# Side-chain replacements in a minibinder against a DUF1508 protein

The target was a DUF1508 domain-containing protein from Burkholderiaceae.

Target sequence: MDAMQQARREAASAANAEDASVWRWFAYLLEDRRIRWRWQFNSWLVHVDRTHVATESTFDRAIREAKAATEMQDLGVVSNIRLKKPG

Starting binder sequence: SSERLAAIREQLQKILRQHQEVKRLSAEEEAAAREVEERGTAESRRRLEEKLAELSRAMRELYQGYEEFAQRFGMGVQYPESEEDIEEFLAELQ

In silico complex, binder last:
């Protein structure tokens, strides 16, 4: 296997691992009934813990954007300490 | 109409089966990941790669199921965890 083929195989494996990460995040919230979605105006609206976190034209993008937004909110909550300037 | 409700039920049952398939493949991927951790062989790594690809494909099919439902019926559906959830959804439409 040449270097180009190996790099493509590793990239595909990394992409599939990212999909698995998205699924585990999604399934975790779904099991706790913390994620909900609606289809309105040709868009998917996603809410996590009753907060609107994504509006996208495809379900896949909506879920991925919701994950990204939720992680930013978690970092924001945790980062409240980080965002406070010392002294 | 009863024809519309039957079509909706059929599509929700498909989504339920797709979700169950993703859950099964997710558990298989986790087991394969543990095998790589325990054994670290080329065979165990190839099996993990295979399971990751299967899981990714199943996820895309599930997401397409939600897309197809919305396109066909003009509405979004929450995740049906069981046949009971499907019947509750259908009852709400009436």
């Amino acid at each position: 296997m040449d270097a180009m083929q190996q790099a493509r195989r590793e990239a595909a494996s990394a992409a599939n691992a990212e999909d698995a990460s998205v699924w585990r995040w999604f399934a975790y919230l779904l099991e706790d009934r913390r994620i909900r979605w609606r289809w309105q105006f040709n868009s998917w609206l996603v809410h996590v813990d009753r907060t609107h976190v994504a509006t996208e034209s495809t379900f896949d993008r909506a879920i991925r954007e919701a994950k990204a937004a939720t992680e930013m909110q978690d970092l924001g909550v945790v980062s409240n300490i980080r965002l406070k300037k010392p002294g | 109409s009863s024809e519309r409700l039957a079509a909706i039920r059929e599509q929700l049952q498909k989504i339920l089966r797709q979700h169950q398939e993703v859950k099964r493949l997710s558990a298989e991927e986790e087991a394969a990941a543990r095998e790589v951790e325990e054994r670290g062989t080329a065979e165990s790594r190839r099996r993990l790669e295979e399971k990751l690809a299967e899981l990714s494909r199943a996820m895309r099919e599930l997401y397409q199921g939600y897309e197809e439902f919305a396109q066909r019926f003009g509405m979004g559906v929450q995740y049906p965890e069981s046949e009971e959830d499907i019947e509750e959804f259908l009852a709400e439409l009436q």

All structures and verdicts here came from computed predictions of the interface, and none from measurement.

## Trial 1: L55K

Binder Leu55, in helix 2, rested against target Ala20. The predicted effect of L55K on binding was neutral, and the starting design remained the baseline. Lys55 kept that contact and reached target Trp23, but brought its positive charge near target Arg24. Its aliphatic stem probably stood in for leucine, with repulsion perhaps cancelling any gain.

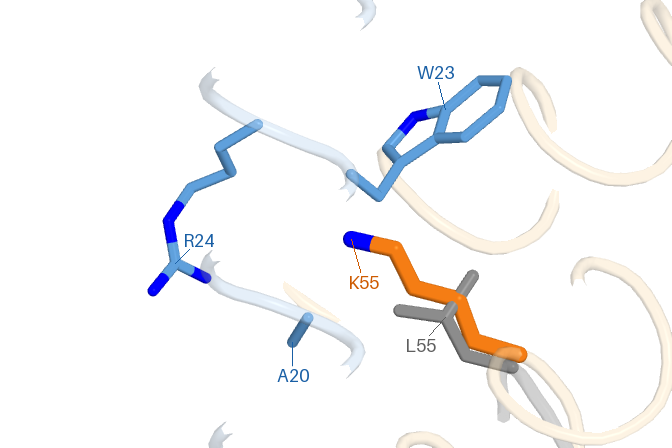
L55K, with the old side chain in gray, the new one in orange, and target Ala20, Trp23 and Arg24 in blue. These views use one predicted model apiece and draw its polar contacts as dashes; a bond that most other predictions lack is treated as absent in the text.

## Trial 2: Y79M

Binder Tyr79, in the loop after helix 2, lay against target Leu30 and Trp37. With Y79M made, recognition of the target was predicted to improve, and this variant became the baseline. Met79 retained both partners and added target Phe26. A long, flexible, nonpolar chain may have fitted this hydrophobic patch better than a rigid ring.

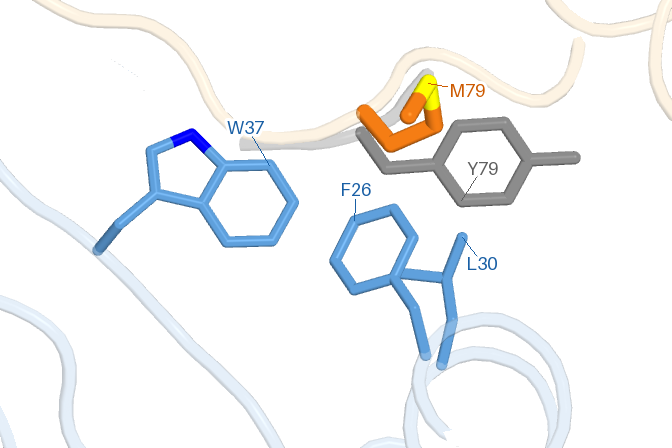
Y79M with target Phe26, Leu30 and Trp37.

## Trial 3: E67P

Binder Glu67, in helix 2, touched target Thr58 and Phe59 and hydrogen-bonded to target Trp44 and the Phe59 backbone. Modelled engagement of the target by the E67P variant waned, so the replacement was dropped.

In a shifted pose, Pro67 met target Trp37, Trp44 and Phe59, and its backbone bonded to Trp37. Some contacts formed elsewhere, but binder His19 and Val22 left target Trp23. Losing the carboxylate's hydrogen bonds probably hurt, as might proline's tendency to distort a helix.

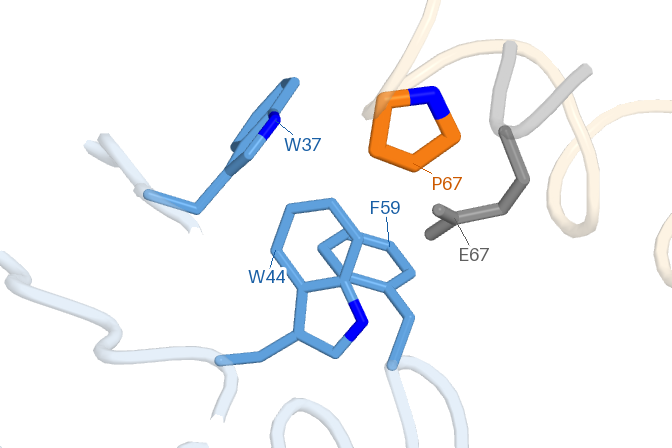
E67P with target Trp37, Trp44 and Phe59, the old binder overlaid on the new pose.

## Trial 4: V22N

Binder Val22, in helix 1, leaned on target Trp23. For V22N, the computed binding verdict was neutral, and the baseline stood. Asn22 still met the indole ring, suggesting that a polar residue of similar size could serve here. Elsewhere, binder Leu55 reached target Trp23, while binder Glu67 lost its packing against target Phe59.

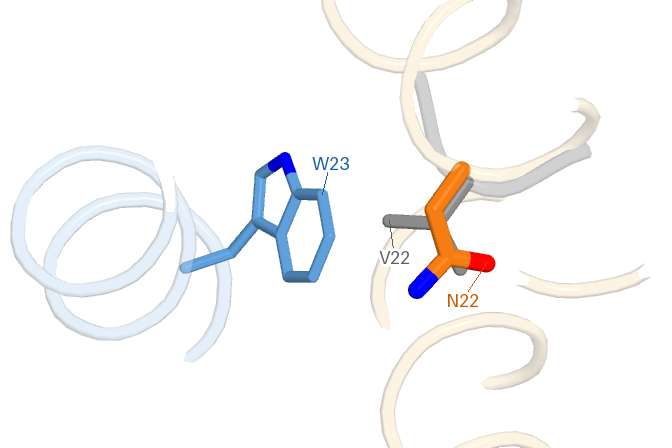
V22N beside target Trp23.

## Trial 5: E29L

Binder Glu29, in helix 1, formed a salt bridge with target Arg24. The effect of E29L was computed to be strongly unfavorable for binding, and glutamate stayed.

Leu29 only grazed target Ala20, and the pose moved. Among the other losses were the salt bridge from binder Glu49 to target Arg9 and the backbone hydrogen bond from binder Val77 to target Trp37. The charge pair with Arg24, which leucine could not make, probably helped position the binder.

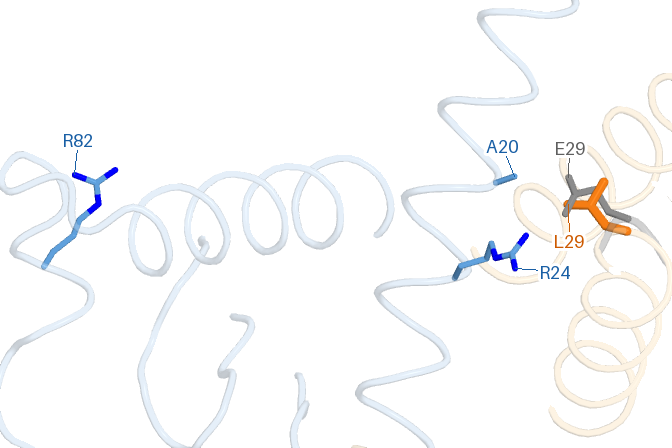
E29L with target Ala20, Arg24 and Arg82.

## Trial 6: Y63L

Binder Tyr63, in helix 2, sat against target Phe59 and Asp60. Once Y63L was made, predicted recognition of the target deteriorated sharply, and the variant was set aside.

Leu63 touched both residues and also target Trp23, but the binder settled differently. It gained some contacts while its Ser56 lost target Asn16 and its His19 lost target Trp23. A broad aromatic ring may have set a spacing between the proteins that the shorter, branched leucine could not maintain.

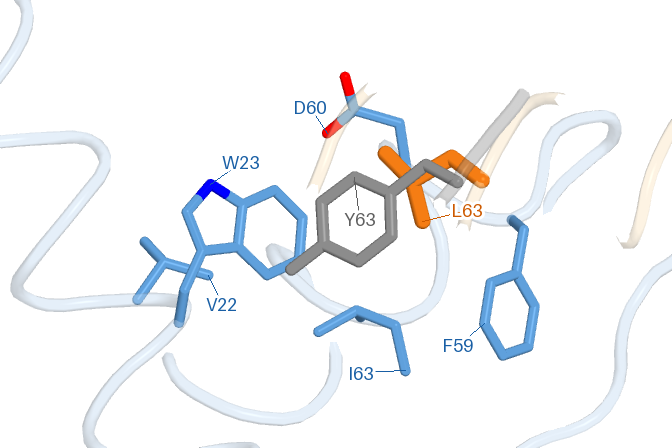
Y63L among target Trp23, Phe59, Asp60 and Ile63.

## Trial 7: L52V

Binder Leu52, in helix 2, covered target Asn16 and Ala17. Predicted engagement by the L52V variant fell steeply, so leucine was retained. Val52 lost both partners and merely brushed target Ala20. The pose shifted, and the losses included the hydrogen bond from binder Ser56 to target Asn16. Although still hydrophobic, valine was probably too short, and its beta branching is less suited to a helix.

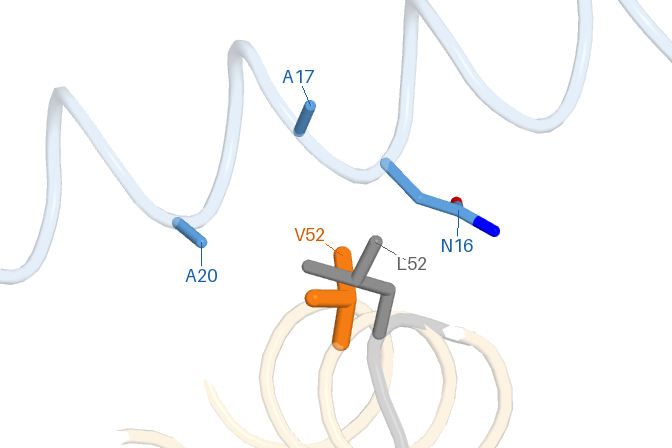
L52V with target Asn16, Ala17 and Ala20.

## Trial 8: R60Y

Binder Arg60, in helix 2, made a salt bridge to target Asp19. The modelled binding verdict on R60Y was neutral, leaving the baseline as it was. Tyr60 found no consistent partner on the target. The bridge appeared dispensable, perhaps because binder Ser56 and Met59 also engaged Asp19.

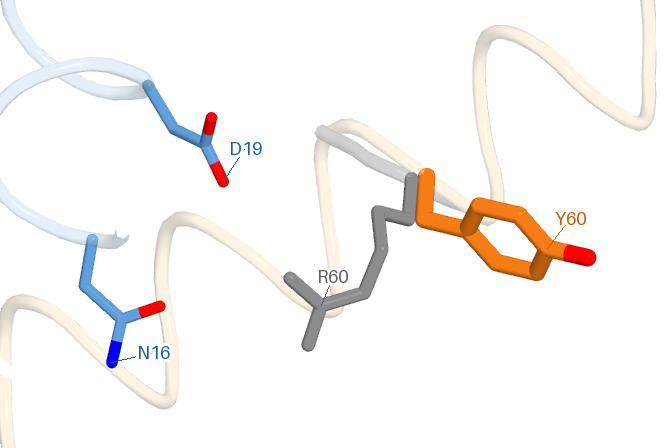
R60Y with target Asn16 and Asp19.

## Trial 9: M79V

Binder Met79, carried forward from trial 2, nestled against target Phe26, Leu30 and Trp37. M79V was entered as unfavorable for predicted binding, and methionine stayed. Val79 left that patch for target Trp39 and Trp44, while at target Trp23 a hydrogen bond from binder Ser26 appeared and the contact from binder His19 vanished. Nonpolar character alone seemed insufficient in this loop position without methionine's reach.

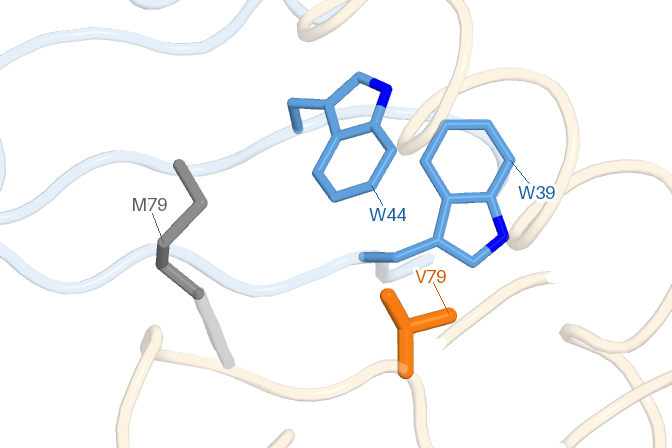
M79V with target Trp39 and Trp44, the old binder overlaid on the new pose.

## Trial 10: Q78E

Binder Gln78, in the loop, lay along target Arg36 and Trp37 and hydrogen-bonded to the Trp37 backbone. With Q78E in place, recognition of the target was expected to deteriorate, so it was not adopted.

Glu78 formed a salt bridge with target Arg36 but gave up the packing and the hydrogen bond. Binder Glu49 also lost its bridge to target Arg9. Glutamine's amide can donate a hydrogen bond, unlike a carboxylate, which may explain why it better suited this target strand.

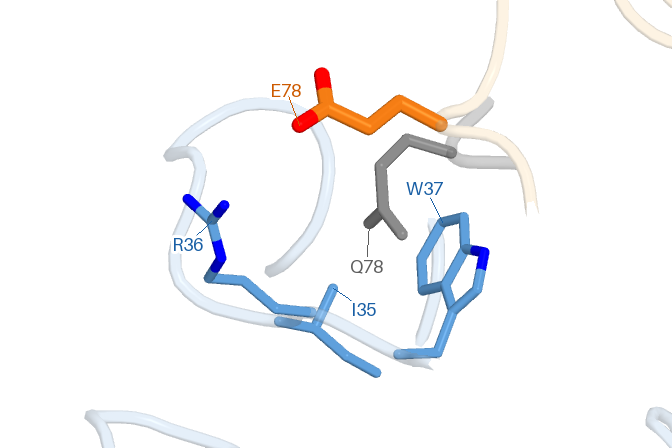
Q78E alongside target Ile35, Arg36 and Trp37.

## Trial 11: E29Y

Binder Glu29, still paired with target Arg24, was replaced with tyrosine. Computed engagement by the E29Y variant waned greatly, and the baseline held. Tyr29 made no lasting target contact, and the bridge from binder Glu49 to target Arg9 again disappeared. Since both an aliphatic and an aromatic replacement fared so poorly, the missing negative charge was the likeliest cause.

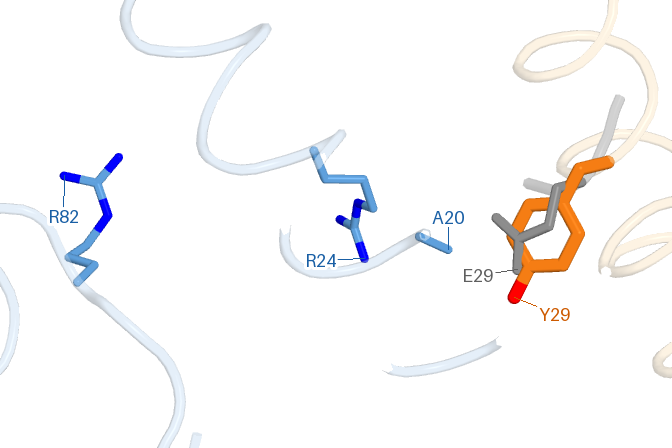
E29Y with target Ala20, Arg24 and Arg82.

## Trial 12: E67D

Binder Glu67, hydrogen-bonded to target Trp44 and the backbone of target Phe59, was shortened by one methylene. Looking at E67D, the predicted binding verdict was favorable, and it joined Y79M in the baseline.

Asp67 kept both hydrogen bonds and the contact with target Thr58, though it no longer packed against Phe59. No new contact explained the gain. The shorter chain may have placed the same carboxylate with less flexibility to surrender.

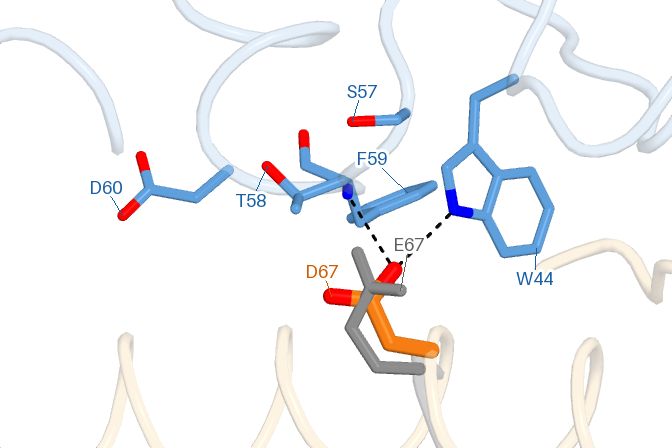
E67D among target Trp44, Thr58 and Phe59.

## Trial 13: E30S

Binder Glu30, in helix 1, had bridged to target Arg24 in the starting design but only skimmed it in this baseline. The modelled effect of E30S on binding was neutral, and it was not carried forward. Ser30 had no steady partner on the target. Neighboring binder Glu29 presumably supplied the charge pairing that mattered.

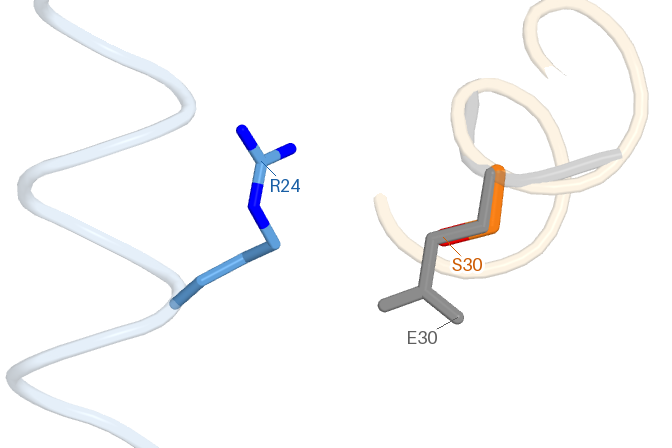
E30S with target Arg24.

## Trial 14: E81V

Binder Glu81, in the loop, made only glancing contact with target Leu30. After E81V, recognition of the target was predicted to continue unaltered, and the baseline was kept. Val81 did not settle against the target, so the position probably lay too far out for a nonpolar side chain to use the nearby hydrophobic patch.

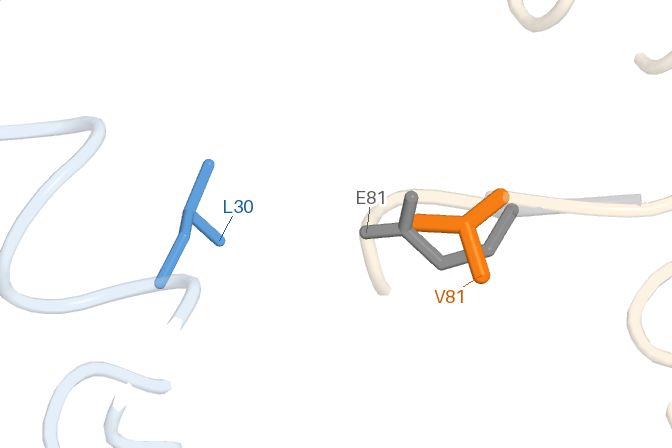
E81V with target Leu30.

## Trial 15: A53S

Binder Ala53, in helix 2, scarcely reached target Asn16. Modelled engagement by the A53S variant persisted essentially unchanged, and alanine stayed. Ser53 remained just as marginal, its hydroxyl apparently finding no hydrogen bond across the interface. Binder Tyr63 gained packing with target Phe26, while binder Ser56 lost its packing with target Asn16.

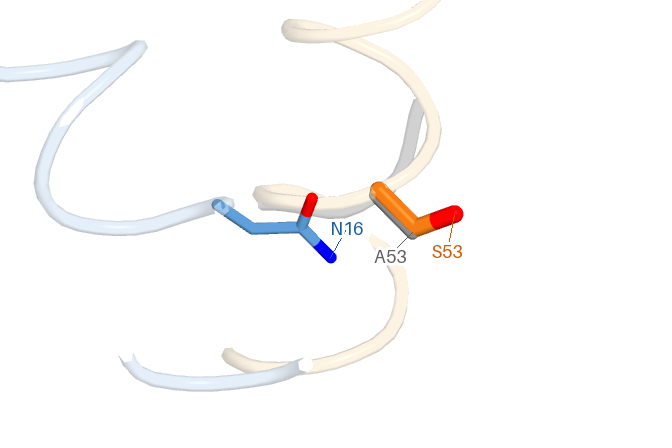
A53S beside target Asn16.

## Trial 16: V77F

Binder Val77, in the loop, hydrogen-bonded through its backbone to target Trp37. For V77F, the computed binding verdict was neutral, and valine was retained. Phe77 made the same bond and its ring added no contact. The side chain probably mattered little because the main chain did the work.

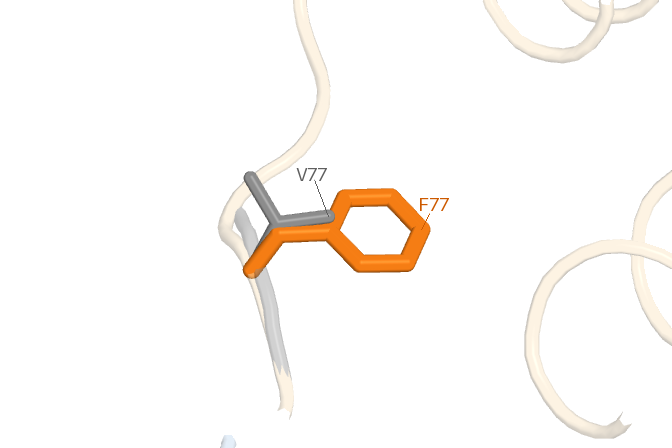
V77F, with no target residue near enough to be drawn.

## Trial 17: E30F

Binder Glu30, at the fringe of target Arg24, was replaced with phenylalanine. E30F was entered as neutral for predicted binding, and the baseline stood. The ring found no stable footing on the target. With both serine and phenylalanine tolerated, this position appeared to lie outside the working interface.

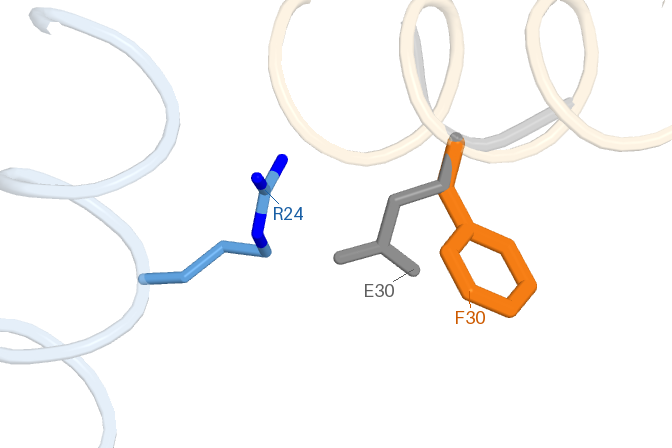
E30F with target Arg24.

## Trial 18: Y63W

Binder Tyr63, resting on target Phe59 and Asp60, was enlarged to tryptophan. With Y63W made, recognition of the target was expected to stay about the same, so tyrosine remained.

Trp63 kept both partners, reached target Trp23 and Phe26, and hydrogen-bonded to target Asp60. Binder Met59 also picked up target Val22. The indole probably preserved the support of an aromatic ring, but the contacts did not explain why the additions brought no gain.

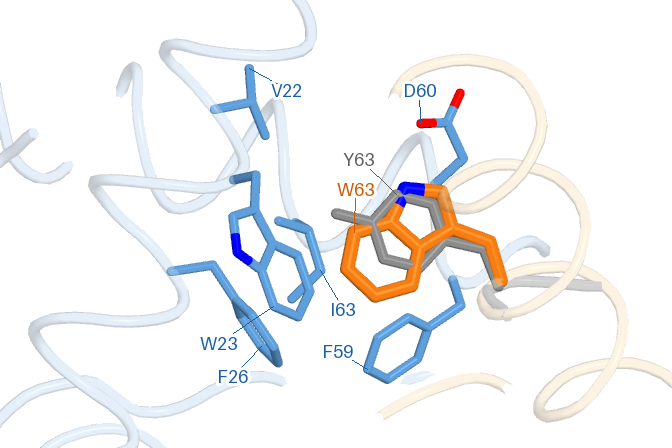
Y63W among target Trp23, Phe26, Phe59 and Asp60.

## Trial 19: Y63R

Binder Tyr63, with the same contacts to target Phe59 and Asp60, was replaced with arginine. Predicted engagement by the Y63R variant waned, and the replacement was dropped.

Arg63 touched both residues and formed a salt bridge with Asp60, but came close to the like charge of target Arg64. Binder Ser56 also stopped packing against target Asp19. Repulsion and the loss of the aromatic ring probably outweighed the new bridge.

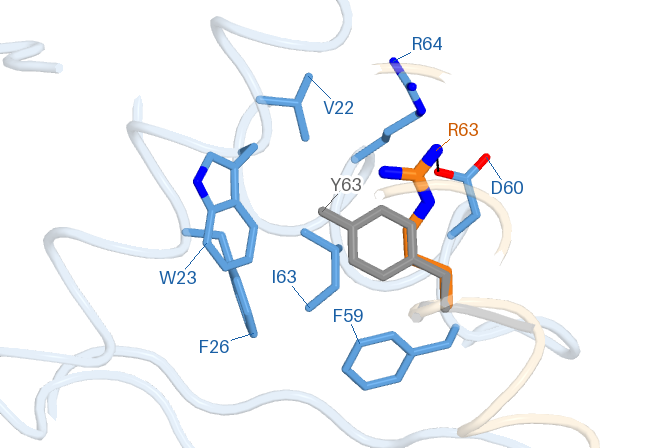
Y63R among target Phe59, Asp60 and Arg64.

## The resulting design: Y79M with E67D

The best design of the series carried Y79M and E67D. Its predicted binding ranked far above that of the start, and its interface was modelled with confidence.

Final binder sequence: SSERLAAIREQLQKILRQHQEVKRLSAEEEAAAREVEERGTAESRRRLEEKLAELSRAMRELYQGYDEFAQRFGMGVQMPESEEDIEEFLAELQ

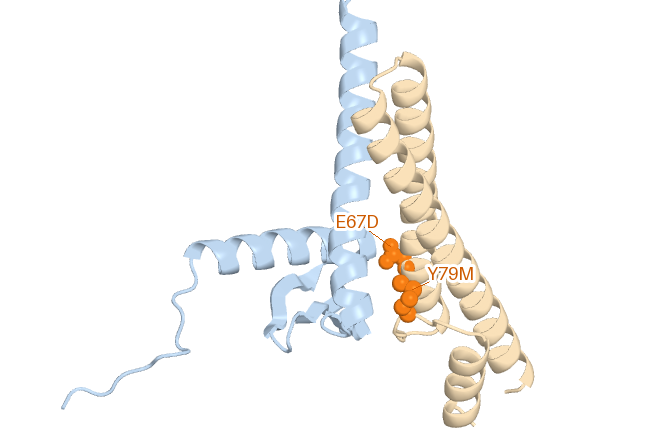
The whole final complex, with the target in pale blue, the binder in pale orange, and the Y79M and E67D side chains as orange spheres.

## What the predictions favored for this target

Along the binder's helices, the predictions favored glutamate at 29 to pair with target Arg24, and leucine at 52 to reach target Asn16 and Ala17. Position 63 called for an aromatic ring, tyrosine or tryptophan, against target Phe59 and Asp60. At 67, the short carboxylate of aspartate did best, bonding to target Trp44 and the Phe59 backbone. In the binder's loop, they favored glutamine at 78 for the backbone of target Trp37, and flexible, nonpolar methionine at 79 for target Phe26, Leu30 and Trp37.

Binder positions 22, 30, 53, 55, 60, 77 and 81 tolerated the replacements tried, without benefit. Binder His19, Ser56, Met59, Leu62, Tyr66 and Ala70 also lined the interface, mostly against the target's tryptophans, but their preferences went untested.

The predictions argued against removing the charge at binder position 29, shortening 52 or 79 to valine, giving up the ring at 63, or putting proline at 67. They also disfavored trading the existing fit at 63 or 78 for a new salt bridge.